Q: The target is a DUF2187 domain-containing protein from Paenibacillus: MYIFKGDVVRTRSGETGEITATWGVARAHAELRQDSDGRAVPIFQTEIVEVIRRGEPAKSKGRRHKA

The starting antibody Fv, numbered sequentially along each chain, is: VH: QVQLVQSGAEVKKPGSSVKVSCKASGYNFNSATIHWVRQAPGQGLEWMGWIYPYIGKTQYNEKFKGRVTITADKSTSTAYMELSSLRSEDTAVYYCARFGNRDDYWGQGTTVTVSS VL: DIQMTQSPSSLSASVGDRVTITCKASQNIKKYLAWYQQKPGKAPKSLISSANKLQSGVPSRFSGSGSGTDFTLTISSLQPEDFATYFCQQFVNYPYTFGQGTKVEIK

Modelled complex:
Amino acid sequence: MYIFKGDVVRTRSGETGEITATWGVARAHAELRQDSDGRAVPIFQTEIVEVIRRGEPAKSKGRRHKA
Amino acid sequence: QVQLVQSGAEVKKPGSSVKVSCKASGYNFNSATIHWVRQAPGQGLEWMGWIYPYIGKTQYNEKFKGRVTITADKSTSTAYMELSSLRSEDTAVYYCARFGNRDDYWGQGTTVTVSS
Amino acid sequence: DIQMTQSPSSLSASVGDRVTITCKASQNIKKYLAWYQQKPGKAPKSLISSANKLQSGVPSRFSGSGSGTDFTLTISSLQPEDFATYFCQQFVNYPYTFGQGTKVEIK
Repeated sequence: MYIFKGDVVRTRSGETGEITATWGVARAHAELRQDSDGRAVPIFQTEIVEVIRRGEPAKSKGRRHKA
Repeated sequence: QVQLVQSGAEVKKPGSSVKVSCKASGYNFNSATIHWVRQAPGQGLEWMGWIYPYIGKTQYNEKFKGRVTITADKSTSTAYMELSSLRSEDTAVYYCARFGNRDDYWGQGTTVTVSS
Repeated sequence: DIQMTQSPSSLSASVGDRVTITCKASQNIKKYLAWYQQKPGKAPKSLISSANKLQSGVPSRFSGSGSGTDFTLTISSLQPEDFATYFCQQFVNYPYTFGQGTKVEIK
């Protein structure tokens, strides 16, 4: 399962939210903006059990991506 | 009950380094980020960065890039913030904080004074 | 960096007054704004997250509103323990910047 920035996901614990960043290869992880409190927290991508909705493609060509 | 207990006050000379500790208890240290925030005398708050101890991932305020290092020791449930090449404008109270679901906790603060 | 501008920088008020503090972001931060209270010599205390979500143990006289760029913290009836400095912080983009603070003093 591929996870992209902007995806809305559900985790194994039942938390939902938007993916605000992805990184890692061997232990792939992501930053989840949690619906419960609005805070962005790291999670392992293996904690994601469902992609509820795909995010829109990035439209800021040439724009520097902040981590 | 969640507690963040920081190391004691430090007096440092310009050009040196300081390493502040933040010992966490009362929750799973690996499951939450620890943020570092500083406050110069009479000034506002300034976010320095965070660490997620489980995977060691950090994010830094670009202002401090190259001078700040945030680490964690999972075996002692302790986060560290090290600031190098100290200047007088680094004189501040340094706080660690854990932001959780509806319950945020702050350490008591560590005063770092940089003077010649 | 997103700049956070608070108004006023300071105010004087009496116990029982309704106090309103504003925070303006230099760009859209949606709802991702927190409010903190700080008393002299103490660590900040979280009051509100996500613009309007009251933190555990925070009295209901505190409320937050707004979205986008304009946000308000309201204390409906000021109490003696509410004399402090208040800060907003955005947590949408790194670095997570704070406003400069609003000092609330007793008249």

Where does it sit?

A: VH covers the target's strand residues W23, H29, P42 and F44. VL meets E31, R33 and the D37–G38 turn, and both chains reach R39. All structures and outcomes here are computed predictions and may not reflect real binding.

Q: VH Y54 rests on target F44, VH I55 on H29 and F44, and VL Y32 on R33 and G38. Is predicted binding increased, decreased or unchanged by VH Y54F + VH I55P + VL Y32P?

A: Decreased. The antibody docks differently, with neither VH position holding a contact and VL P32 against target T16 and D35. The prolines may distort their loops.

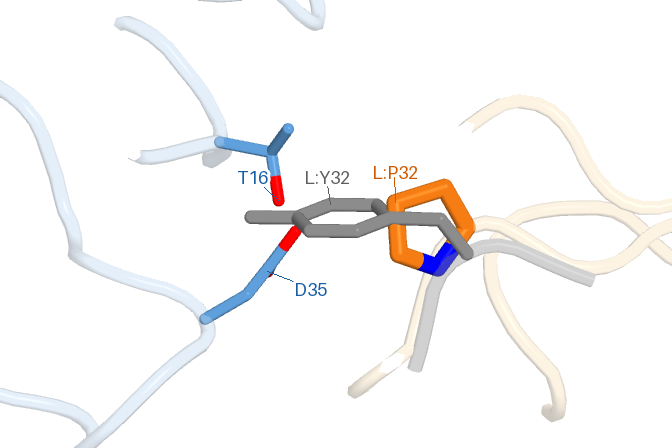
VL Y32P near target T16 and D35, with the old side chain gray, the new orange and the target blue. Throughout, dashed lines are the polar contacts of just the one model drawn; only those that persist from model to model count as bonds in the text.

Q: VH K57 lies against target W23, and VL Y94 hydrogen-bonds to E31. Is VH K57R + VL Y32K + VL Y94S a predicted gain or loss?

A: Seemingly a large loss, with no reliable placement. Two contacting rings disappear, and lysine near target R33 could be repelled.

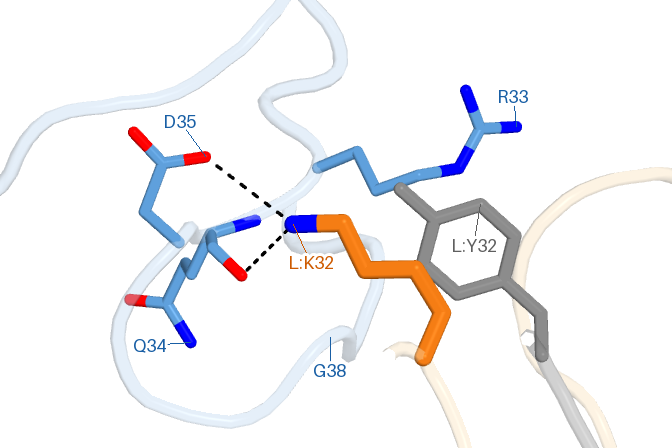
VL Y32K with target R33, Q34, D35 and G38.

Q: VH Y52 covers target P42. Is the target expected to be bound less tightly after VH Y52D + VL Y94N?

A: Yes, much less tightly, and the docking becomes uncertain. Short polar side chains probably cannot replace the tyrosines' surface against P42 and E31.

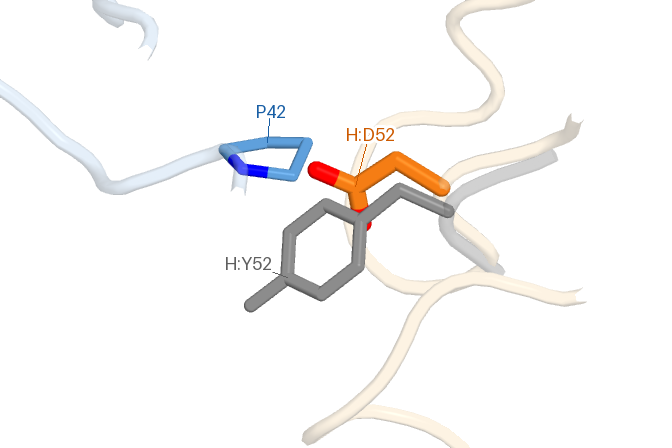
VH Y52D overlaid beside target P42.

Q: VL S50 hydrogen-bonds to the backbone of target D37, and VH Y54 touches F44. Is VH Y54E + VL S50R modelled as affinity-enhancing, affinity-reducing or affinity-neutral?

A: Affinity-enhancing, so it becomes the running best. VL R50 bonds to the D35 backbone and lies along D37 and G38, while VH E54 has no lasting contact. A long cation plausibly suits this acidic loop, though neither substitution is tested alone.

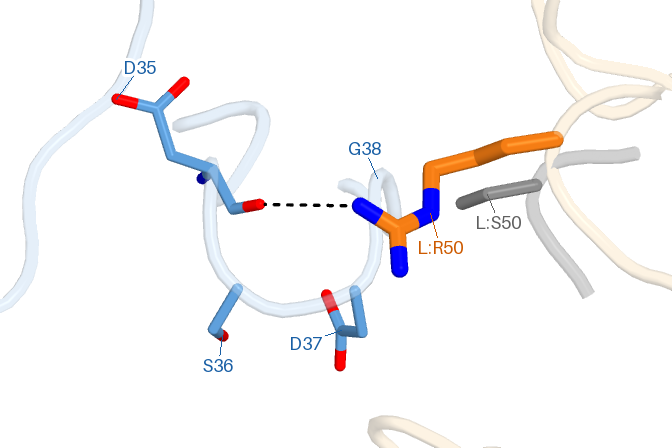
VL S50R with target D35, S36, D37 and G38.

Q: VH F99 and VL F91 both press on target R39; F91 also covers G38 and bonds through its backbone to R33. Say whether VH F99A + VL F91L raises predicted binding.

A: It doesn't; it lowers it sharply. VH A99 only grazes R39, VL L91 loses G38, and the antibody shifts. Rings probably cradle the arginine's flat end better.

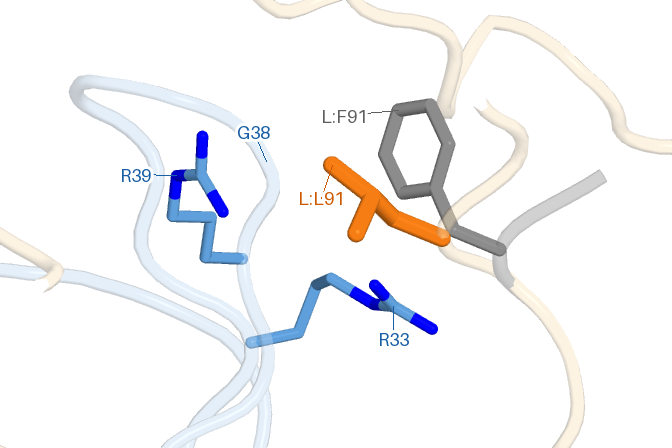
VL F91L with target R33, G38 and R39.

Q: VH T33 only brushes target A40 and V41 in the running best. Classify the predicted effect of VH T33Y on binding.

A: Increased, and it is carried forward. The tyrosine packs against W23, V41 and P42 and hydrogen-bonds to E31, apparently filling space threonine leaves empty. The antibody shifts, bringing VH Y52 onto W23 and H29, while VH W50 and I55 give up P42.

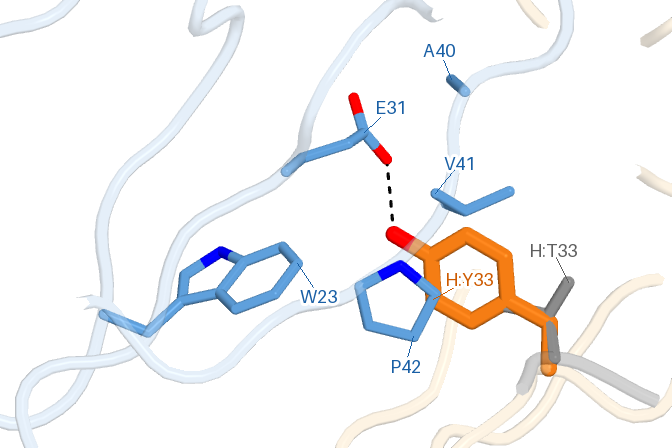
VH T33Y with target W23, E31, A40, V41 and P42.

Q: VH W50 now skims target W23 and E31, and VL R50 holds the D35–G38 loop. Is VH W50H + VL R50K a gain or a loss in the prediction?

A: Seemingly a wash, so the running best stands. VH H50 has no stable contact, but VL K50 keeps the D35 bond and the packing on D37 and G38. Either long cation appears to serve.

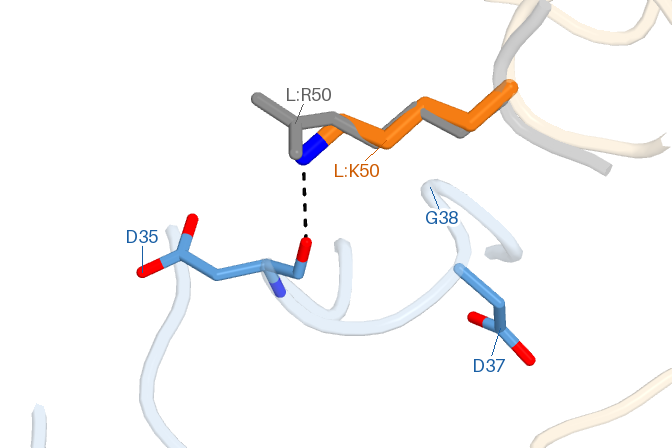
VL R50K with target D35, D37 and G38.

Q: VH Y33 spans target W23 to P42, VL V92 bonds through its backbone to R33, and VL Y94 now grazes E31. Should we expect looser binding after VH Y33H + VL V92T + VL Y94V?

A: Yes, far looser. VH H33 keeps only P42 and VL V94 loses E31, although VL T92 retains the backbone bond. Histidine's shorter reach is a likely contributor.

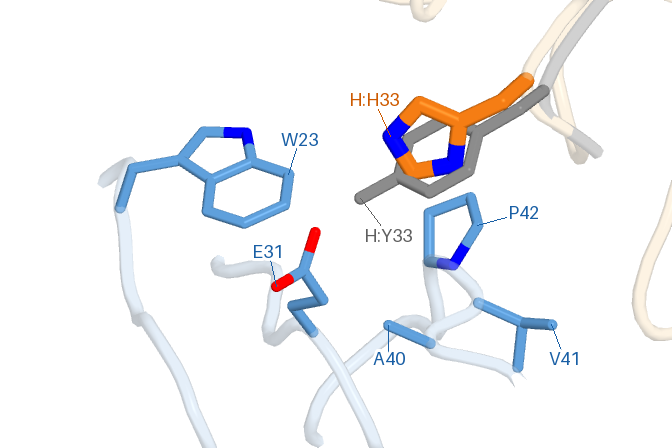
VH Y33H with target W23, E31, A40, V41 and P42.

Q: VH R102 makes glancing contact with target D37. Categorise the computed effect of VH R102K on affinity.

A: Affinity-neutral, and not kept. Lysine is just as marginal against D37, so preserving the charge presumably changes little.

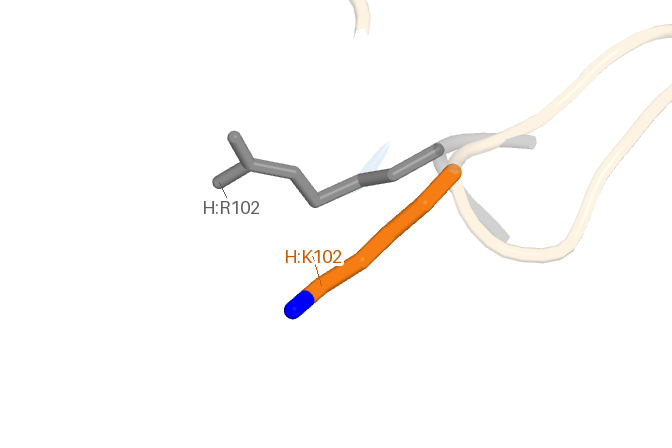
VH R102K, with no target residue close enough to draw.

Q: VH Y52 contacts target W23, H29 and P42, VH F99 contacts R39, and VL Y32 contacts R33 and G38. Does VH Y52L + VH F99G + VL Y32K raise predicted binding?

A: It doesn't; it lowers it greatly, leaving no trustworthy arrangement. Removing three rings across the interface probably costs too much packing.

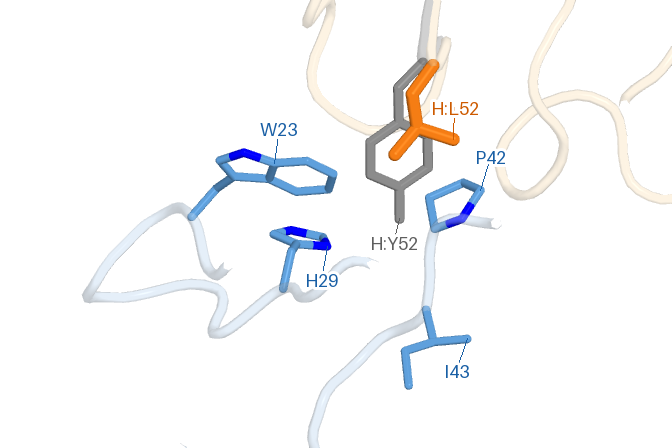
VH Y52L overlaid beside target W23, H29, P42 and I43.

Q: VH Y52 also hydrogen-bonds to target H29, and VL F91 sits on G38 and R39. How do you classify modelled binding after VH Y52R + VL F91W?

A: Strongly decreased, again without a dependable docking. Arginine may fit tyrosine's niche poorly, and tryptophan may crowd the turn.

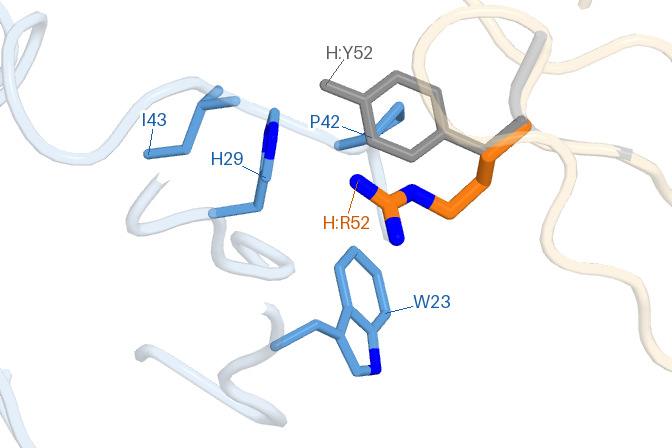
VH Y52R overlaid beside target W23, H29, P42 and I43.

Q: VH N101 bonds through its backbone to target D37, and VL S49 bonds to D37's backbone. Is VH Y52N + VH N101Q + VL S49W a predicted gain or loss?

A: Seemingly a heavy loss. The antibody docks elsewhere, with VH Q101 at target G6 and R53, VL W49 at V8 and R53, and VH N52 grazing M1. Losing the ring or adding bulk beside D37 could displace it.

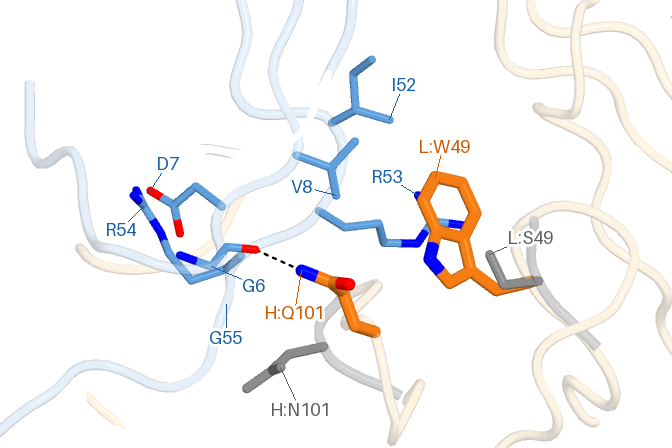
VH N101Q + VL S49W with target G6, V8 and R53.

Q: VH Y33 bonds to target E31, VH F99 lies on R39, and VL S49 bonds to D37. Will predicted binding be less tight after VH Y33F + VH F99L + VL S49G?

A: Yes, less tight. VH F33 still packs broadly and VH L99 still meets R39, but the E31 bond goes, as do the D37 bonds from VL 49 and VH N101. The missing hydrogen bonds may explain it.

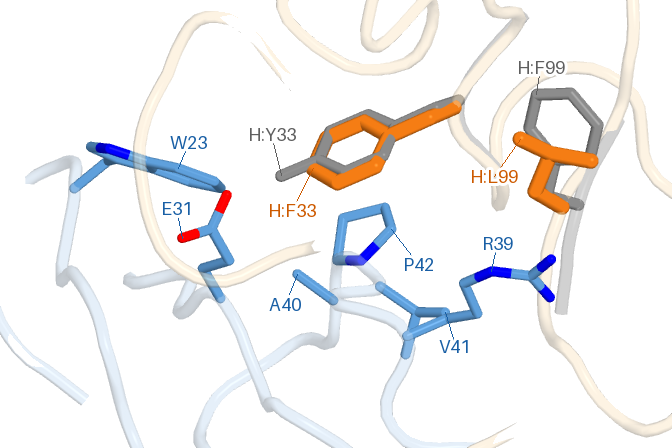
VH Y33F + VH F99L with target W23, E31, R39 and P42.

Q: VH E54 now touches target F44 and forms a salt bridge with R27, while VL S49 holds D37. Categorise VH E54D + VL S49D by expected affinity.

A: Strongly affinity-reducing. The antibody shifts, putting VH D54 against target Y2 and pairing VL D49 with R53. Aspartate at VL 49 may be repelled by the acidic loop.

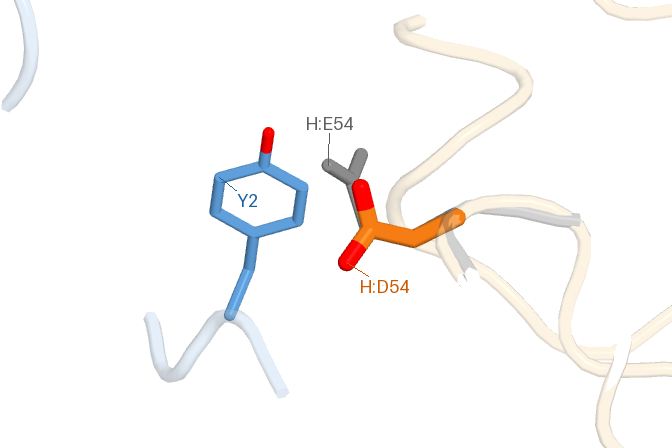
VH E54D with target Y2.

Q: VH Y33 packs against target W23, V41 and P42 and bonds to E31. Say whether VH Y33D raises computed binding.

A: It doesn't; it lowers it greatly. Aspartate hardly reaches A40, V41 and P42, and VH Y52 loses W23 and H29. This lone substitution shows the tyrosine matters; a short acid probably leaves a gap and faces E31 unfavorably.

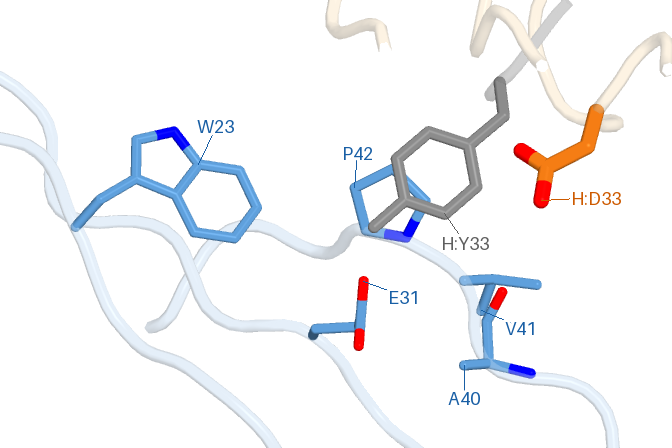
VH Y33D with target W23, E31, A40, V41 and P42.

Q: VH S31 brushes target P42, VH N101 bonds to D37, and VL F91 contacts R33, G38 and R39. Classify predicted binding after VH S31T + VH N101R + VL F91H.

A: Increased, making this variant the running best. VH R101 keeps the backbone bond to D37 and adds a salt bridge with E15. VL H91 still covers G38 and R39, trading the R33 bond for one to G38's backbone. VH T31 only skims P42 and F44. The new polar contacts plausibly help, but their shares cannot be separated.

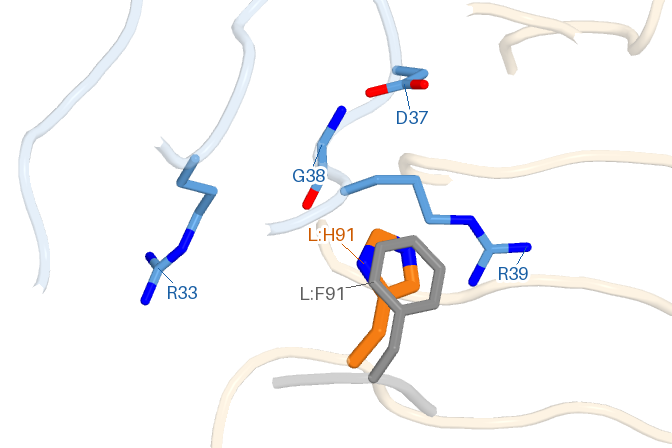
VL F91H with target R33, D37, G38 and R39.

Q: Which design is best overall?

A: That variant, predicted to bind far better than the start, with a confidently modelled interface. It carries VH S31T + T33Y + Y54E + N101R and VL S50R + F91H: VH: QVQLVQSGAEVKKPGSSVKVSCKASGYNFNTAYIHWVRQAPGQGLEWMGWIYPEIGKTQYNEKFKGRVTITADKSTSTAYMELSSLRSEDTAVYYCARFGRRDDYWGQGTTVTVSS VL: DIQMTQSPSSLSASVGDRVTITCKASQNIKKYLAWYQQKPGKAPKSLISRANKLQSGVPSRFSGSGSGTDFTLTISSLQPEDFATYFCQQHVNYPYTFGQGTKVEIK

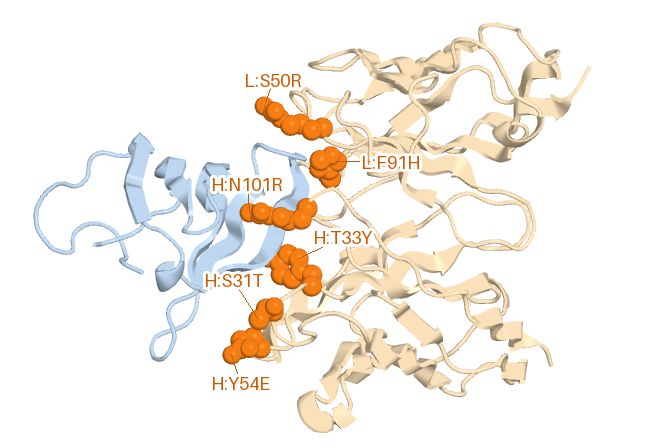
The final complex, target pale blue and binder pale orange, with substituted side chains as orange spheres.

Q: What does this target want from a binder?

A: The predictions favor tyrosines at VH 33 and 52, covering target W23 and P42 and hydrogen-bonding to E31 and H29. They favor rings at VH 99 and VL 91 around R39, which VH D104, VL Y36 and VL Q89 also hold. The acidic side suits arginine or lysine at VL 50, serine at VL 49, and arginine at VH 101 reaching E15.

They disfavor aspartate at VH 33. Less certainly, since these substitutions come in groups, they argue against replacing VH Y52, VL Y32 or VL Y94, shrinking VH F99, or putting bulk or negative charge at VL 49.